Substitutions in a nanobody designed against BphR

The target is the GntR-type helix-turn-helix domain of BphR from Paraburkholderia xenovorans.

Target sequence: RSLIEATFQRLRADIVEGRLAAGSRLAIEDLKSRYEVSGGTVREALSLLVANNLVQTQAQRGFHVTPM

Starting nanobody, numbered sequentially: QVQLVESGGGSVQAGGSLRLSCAASGVTFGDYVMGWFRQAPGKQREFVAAILVSSGFAYYADSVKGRFTITRDNAKNTMYLQMDSLKPEDTAVYYCNAVKVSSSDYRPVYWGQGTQVTVSS

Computed backbone of the complex, before any changes:
């Protein structure tokens, strides 16, 4: 299982199970520490979740868990 | 200048197969997550599958796991969705999308026009 796959699944699970709250901001540095991965891996995982509508992004506002 | 064009839709009997294509232009293809969504009449658009183009890592909605396979061909800037064991419930307009992987906090989402898939029982 690749590092990106593992990180994506952990982040997705934390969102779906509510450990990362709907509407909350997802800071890159916090996610790097939480999952012990590089910023690049975090960005790849977040981009997969934007494509999945579990995460939203807006210019200069960063990433947020999609509100309920 | 990002353009996504879906093709390969059509009508098929239940149990059949179709292969959808999403040709991308105006992009460095390897910088993107590419995905498929679908929308049936009167329903919300739903996620189907996505692929991180750089690594080939793909993930799927539970409803299509084991039946659908997403792949990419970097030389052709094209993503594919192989749909096997099709069911009437898979009937929908299928849209591809693209999300750029970058160091910035801006991630525009680009969408194609959609292609119709109809599965008869």
């Amino acid at each position: 299982r690749s590092l990106i796959e593992a990180t994506f699944q952990r982040l997705r699970a934390d969102i779906v199970e509510g450990r990362l709250a709907a509407g909350s901001r997802l800071a890159i540095e916090d996610l790097k520490s939480r999952y012990e991965v590089s910023g690049g891996t975090v960005r790849e995982a977040l981009s997969l979740l934007v494509a999945n509508n579990l995460v939203q992004t807006q210019a200069q506002r960063g990433f947020h868990v999609t509100p309920m | 200048q990002v353009q996504l064009v879906e093709s390969g839709g059509g009508s098929v009997q239940a149990g059949g197969s179709l292969r959808l294509s999403c040709a991308a232009s105006g992009v460095t293809f390897g910088d993107y997550v590419m995905g498929w969504f679908r929308q049936a009449p009167g329903k919300q658009r739903e996620f189907v599958a996505a692929i991180l183009v750089s690594s080939g890592f793909a993930y799927y909605a539970d409803s299509v796991k084991g039946r659908f396979t997403i792949t990419r061909d970097n030389a052709k800037n094209t993503m594919y969705l192989q749909m096997d064991s099709l069911k009437p419930e898979d009937t929908a307009v299928y849209y591809c999308n693209a999300v750029k992987v970058s160091s910035s906090d801006y991630r525009p989402v680009y969408w194609g026009q959609g292609t119709q898939v109809t599965v008869s029982s």

All structures and binding outcomes come from computed models of the complex, not from measurement.

The first mutant combines F57R in CDR2 with S102T in CDR3. In the starting design, the initial reference, Phe57 rests against target Glu5, Phe8 and Leu48, while Ser102 grazes target Arg43. By the model's reckoning, the mutant is a far weaker binder. It cannot be placed reliably on the target, so its contacts are unknown. A charge may suit the largely nonpolar patch poorly, but the two substitutions are not separated.

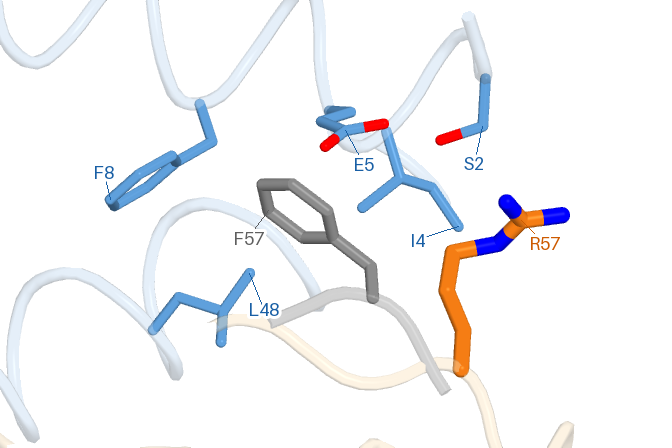
F57R, with the old side chain in gray, the new in orange and target residues, including Glu5, Phe8 and Leu48, in blue. Each close-up shows one of several predicted models, with close polar atoms joined by dashes; the discussion ignores those that don't recur across predictions.

K100I and D105E both alter CDR3. Lys100 brushes target Ser47, and Asp105 has a backbone hydrogen bond to target Thr57 and lies against Gly62. The pair is predicted to be unfavorable for binding. Ile100 makes no stable contact, Glu105 only skims Thr57, and binder Asp31 now lies near target Glu44. The lost bond or this meeting of negative charges could be responsible.

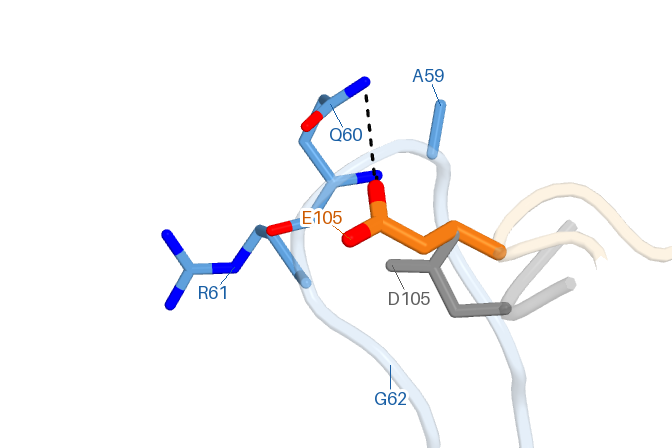
D105E beside target Ala59, Gln60, Arg61 and Gly62.

S103Y and Y106M replace a CDR3 serine that grazes target Arg43 and a tyrosine lying on target Gln58 and Ala59. In this mutant, the modelled interaction is weakened. Tyr103 leans on Arg43, but Met106 retains only Ala59, and binder Asp105 leaves target Gly62. The losses along the loop may outweigh the gain.

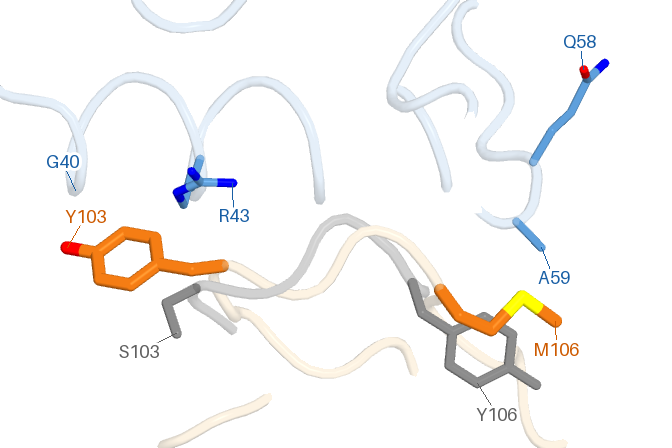
S103Y and Y106M with target Arg43, Gln58 and Ala59.

S104G removes a CDR3 side chain that has no consistent target contact. Against the reference, the mutant roughly ties on predicted affinity and is not kept. Gly104 only brushes target Phe63, and the serine side chain seems to contribute little.

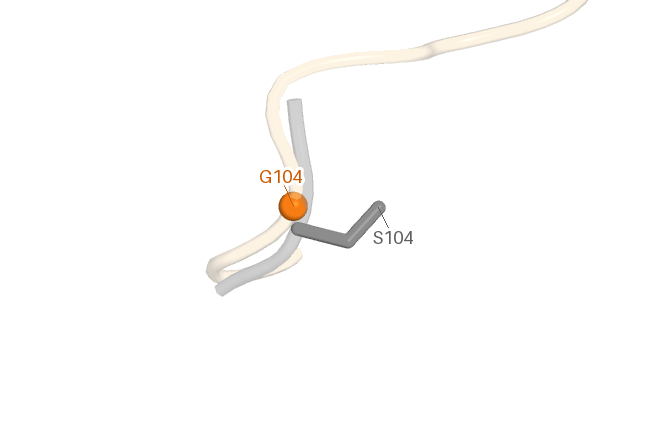
S104G, with no target residue near enough to be drawn.

Y106A strips away the ring that contacts target Gln58 and Ala59. With it in place, predicted binding stays about level, and the reference is unchanged. Ala106 makes only glancing contact with target Thr57, so the ring appears dispensable in this background.

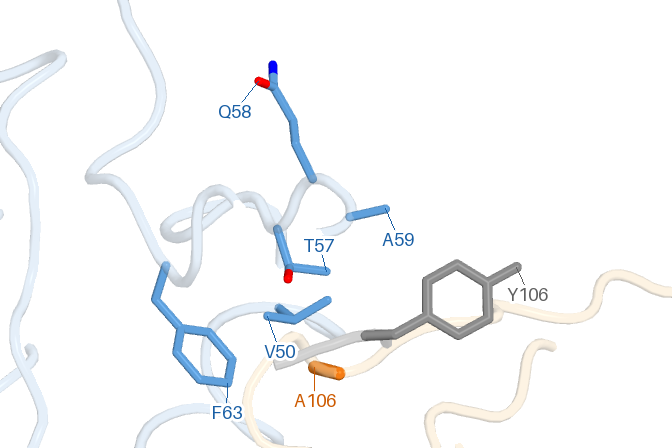
Y106A near target Thr57, Gln58 and Ala59.

S102A and R107M change two CDR3 residues near target Arg43. Ser102 grazes it, while Arg107 holds a like charge close to it, hydrogen-bonds to target Ser47 and contacts Thr57 and Phe63. The model rates this mutant a far stronger binder, and it becomes the reference. Ala102 still only grazes Arg43, whereas Met107 nestles among target Arg43, Leu46, Ser47 and Phe63, with a backbone hydrogen bond to Thr57. Binder Ser104 gains a backbone hydrogen bond to Arg43. Exchanging repulsion for nonpolar packing is a plausible cause, although neither substitution is tested alone.

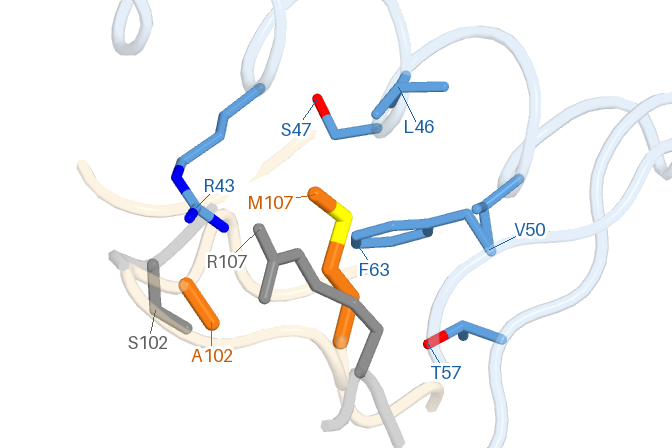
R107M and S102A with target Arg43, Leu46, Ser47, Thr57 and Phe63.

V33A shortens a CDR1 residue that sits against target Ser47, Leu48 and Ala51. The substitution is computed to be favorable for binding and is carried forward. Ala33 keeps Ser47 and Leu48, binder Leu52 reaches Leu48, and binder Asn97 hydrogen-bonds to the Ala51 backbone. Despite some lost contacts elsewhere, the smaller side chain may let this target helix seat more closely.

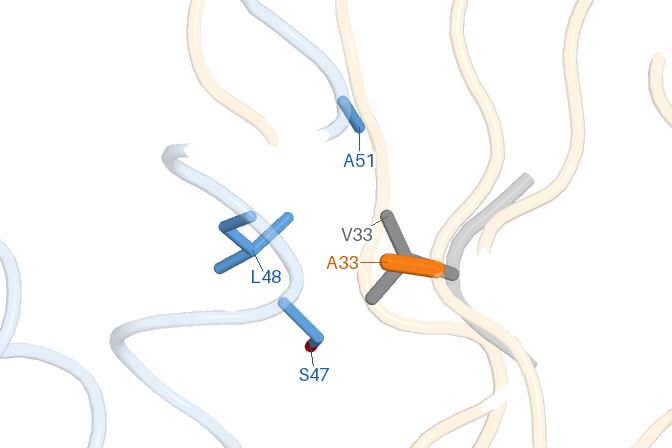
V33A facing target Ser47, Leu48 and Ala51.

D105N removes the charge from a residue whose contact is a backbone hydrogen bond to target Thr57. The predicted interaction is essentially preserved, and the reference keeps Asp105. Asn105 trades the bond for light contacts with target Ile28, Thr57, Gln58, Gly62 and Phe63, suggesting that neither charge nor bond is essential here.

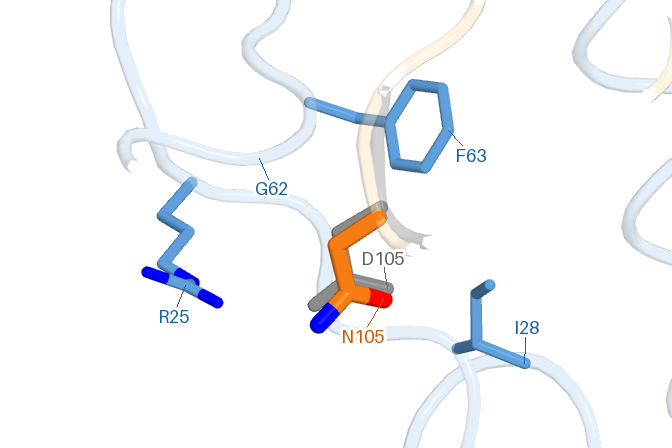
D105N among target Arg25, Ile28, Gly62 and Phe63.

M107P replaces the methionine lying against target Arg43, Ser47 and Phe63. Against the reference, the mutant loses heavily on predicted affinity. Pro107 keeps Phe63 and the backbone bond to target Thr57 but misses Arg43 and Ser47, and hydrogen bonds from binder Ser54 and Asn97 disappear. The short, rigid ring probably underfills the site and shifts the binder.

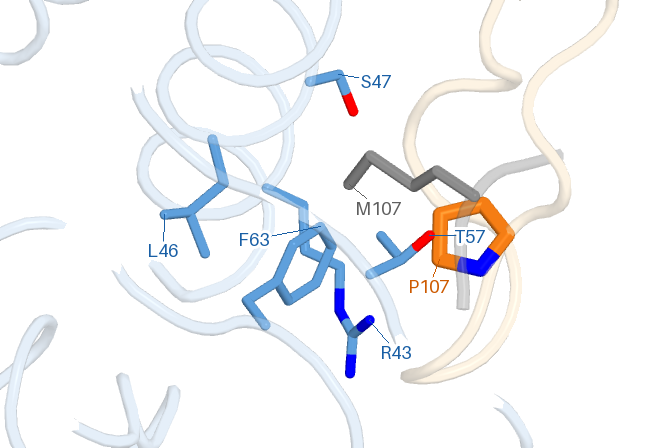
M107P with target Arg43, Ser47, Thr57 and Phe63.

L52T in CDR2 is paired with D105N. Leu52 contacts target Glu44 and Leu48, and Asp105 has its backbone bond to target Thr57. With both in place, expected binding falls. Thr52 keeps only Leu48, Asn105 rests on target Phe63, and binder Ala33 and Val101 lose helix contacts. Since D105N alone is about neutral, the smaller, more polar threonine is the likelier cause.

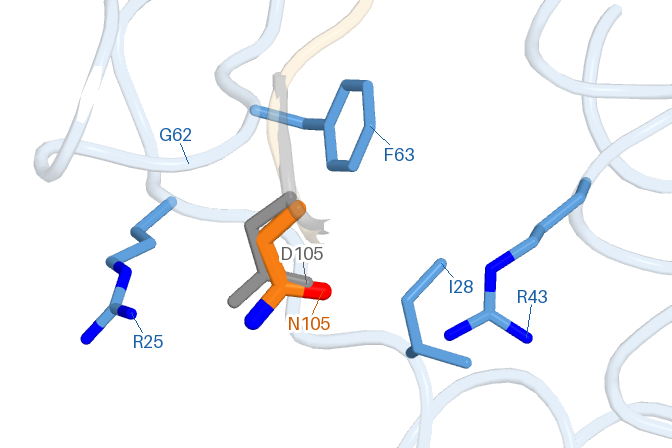
D105N near target Arg25, Ile28, Arg43 and Phe63.

F57M puts a flexible chain in place of the ring on target Glu5, Phe8 and Leu48. By the model's estimate, the mutant binds more weakly than the reference. Met57 contacts target Ile4, Glu5 and Phe8, but both it and binder Leu52 lack the Leu48 contact. A flat ring may span this patch better.

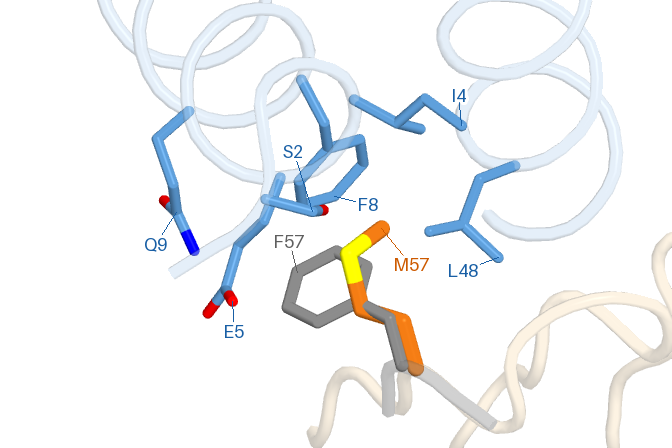
F57M against target Ile4, Glu5, Phe8 and Leu48.

T28I changes a CDR1 residue with no lasting target contact, and M107Q accompanies it at the site formed by target Arg43, Ser47 and Phe63. The combination is modelled as unfavorable for binding. Ile28 remains unengaged, and Gln107 retains only the backbone bond to target Thr57. Glutamine is about as long as methionine, so nonpolar character probably matters as well as reach.

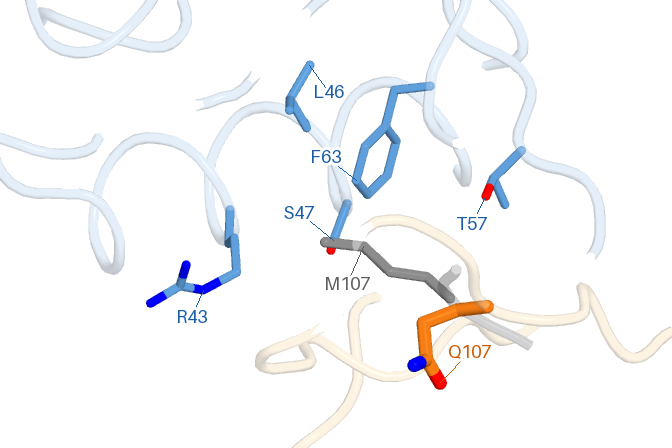
M107Q with target Arg43, Ser47, Thr57 and Phe63.

Y59M and S104K alter CDR2 and CDR3. Tyr59 lies against target Phe8 and Arg12 and hydrogen-bonds to the latter, while Ser104 skims target Arg43 and Phe63. In this mutant, the computed interaction weakens. Met59 contacts target Phe8 and Asn52 but not Arg12, Lys104 only brushes Phe63, and binder Ser103 loses a backbone bond to Arg43. Either lost hydrogen bond could contribute.

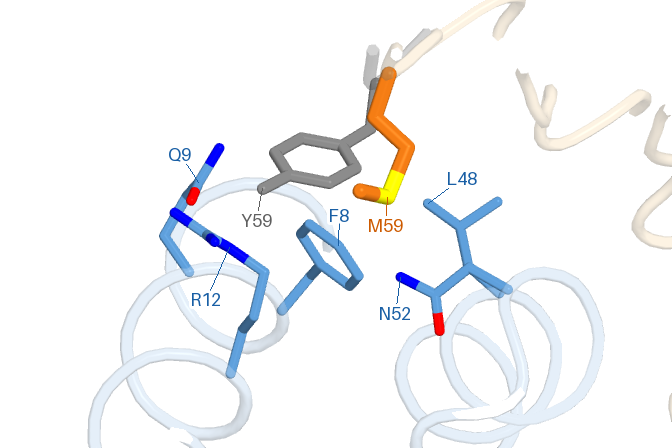
Y59M beside target Phe8, Arg12 and Asn52.

F57N swaps the ring on target Glu5, Phe8 and Leu48 for a small amide. The mutant loses to the reference by a wide margin on predicted affinity. Asn57 merely grazes target Ser2, and the hydrogen bonds from binder Ser54 to target Glu44 and binder Tyr59 to target Arg12 vanish. Together with the arginine and methionine mutants, this suggests a need for nonpolar bulk, preferably aromatic.

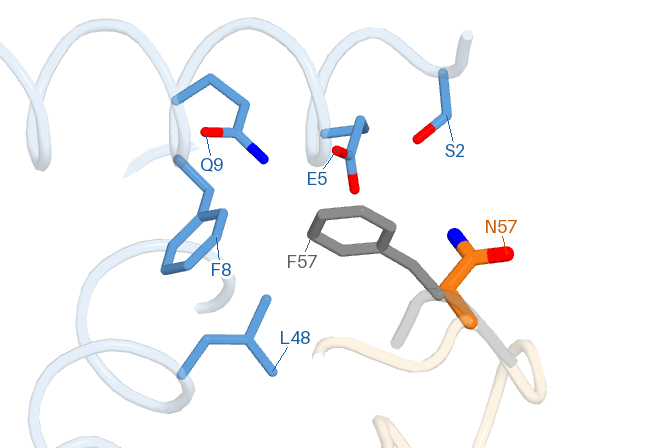
F57N with target Ser2, Glu5, Phe8 and Leu48.

V101I and A102T enlarge adjacent CDR3 residues. Val101 contacts target Arg43, Glu44 and Ser47, and Ala102 has a backbone hydrogen bond to Arg43. With the pair in place, predicted binding rises, and the mutant becomes the reference. Ile101 contacts Arg43 and Ser47, and Thr102 keeps the bond. No new contact explains the gain.

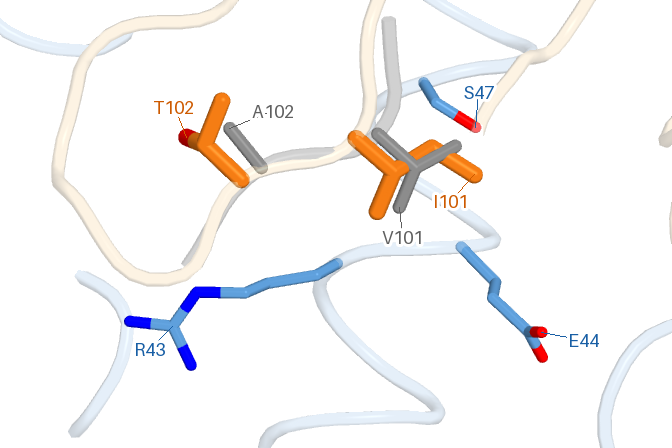
V101I and A102T along target Arg43, Glu44 and Ser47.

I51N changes a CDR2 residue that scarcely reaches target Leu48. The model judges this mutant a weaker binder than the reference. Asn51 touches Leu48 just as lightly, but binder Asp31 comes near the like-charged target Glu44. The effect may be indirect, since this isoleucine typically supports CDR2 from within a nanobody's core.

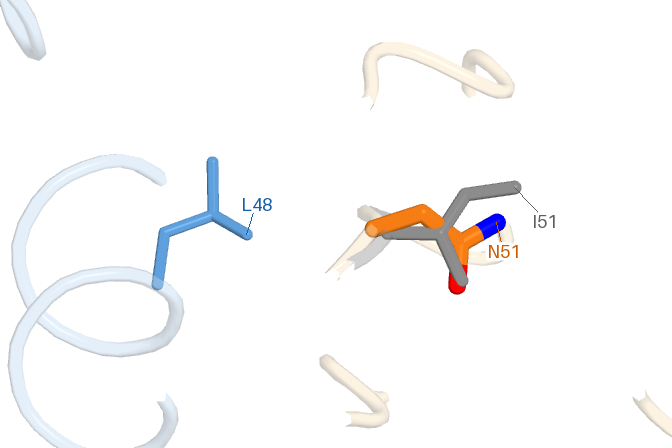
I51N near target Leu48.

Y59F removes the hydroxyl of the tyrosine bonded to target Arg12, while V99Y enlarges a CDR3 residue on target Ser47, Val50 and Ala51. Together they are predicted to be strongly unfavorable for binding. Phe59 keeps its packing without the hydrogen bond, Tyr99 loses Ser47, and binder framework residue Phe37 parts from target Asn52 and Asn53. The missing bond, crowding at position 99, or both may be responsible.

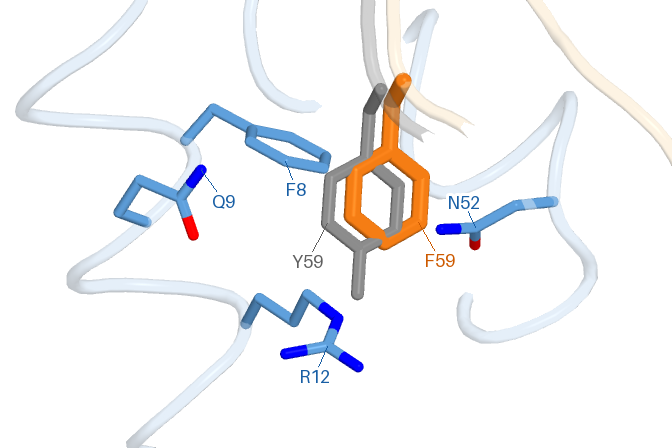
Y59F with target Phe8, Arg12 and Asn52.

Y106L replaces the ring lying along target Thr57, Gln58 and Ala59. In this mutant, the predicted interaction is weakened. Leu106 keeps the same partners, while binder Asp105 exchanges a salt bridge with target Arg25 for contacts with Thr57 and Gly62. Because alanine is tolerated at position 106 in the starting design, a loop shift seems a likelier cause than loss of the ring itself.

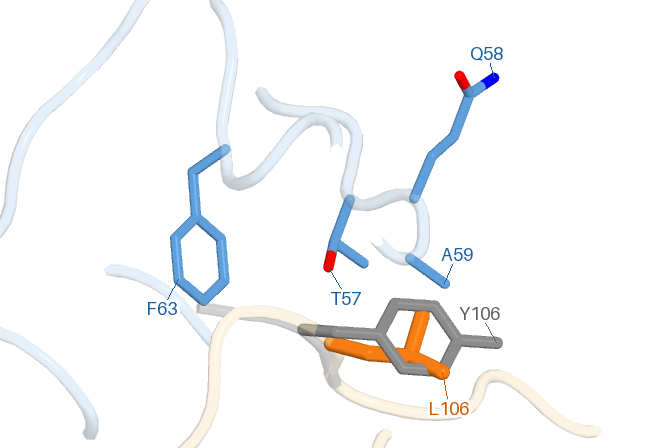
Y106L against target Thr57, Gln58 and Ala59.

The best design carries V33A, V101I, S102T (by way of alanine) and R107M. Its interface is modelled with confidence, and it is predicted to bind far better than the start.

Final sequence: QVQLVESGGGSVQAGGSLRLSCAASGVTFGDYAMGWFRQAPGKQREFVAAILVSSGFAYYADSVKGRFTITRDNAKNTMYLQMDSLKPEDTAVYYCNAVKITSSDYMPVYWGQGTQVTVSS

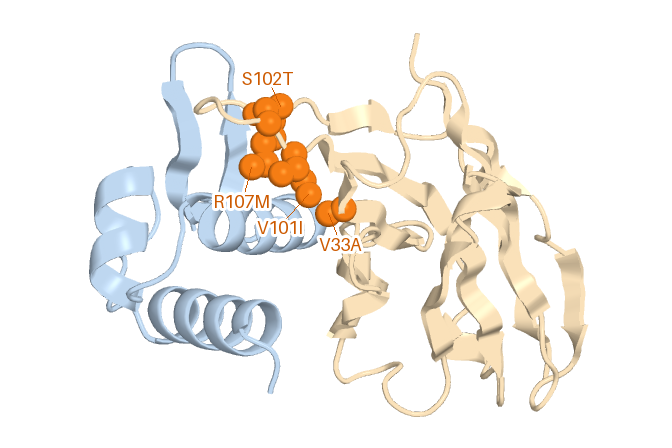
The final complex, with the target pale blue, the binder pale orange and side chains that differ from the start as orange spheres.

The predictions favor a binder that covers the target helix around Arg43 to Ala51 with nonpolar side chains of fitting size: alanine at binder position 33, leucine at 52, valine at 99 and methionine at 107, with Ile101 and Thr102 favored as a pair. On the helix bearing target Phe8 and Arg12, they favor an aromatic ring at binder position 57 and probably a hydrogen-bonding tyrosine at 59. Binder positions 104 to 106 tolerate some substitutions, but none tried brings a gain. The models argue against polar residues at 51, 52 and 57, against positive charge, an amide or proline at 107, against leucine at 106 and possibly against bulk at 99. The preferences at 52, 59 and 99, and most of those at 107, rest on paired substitutions and are less certain.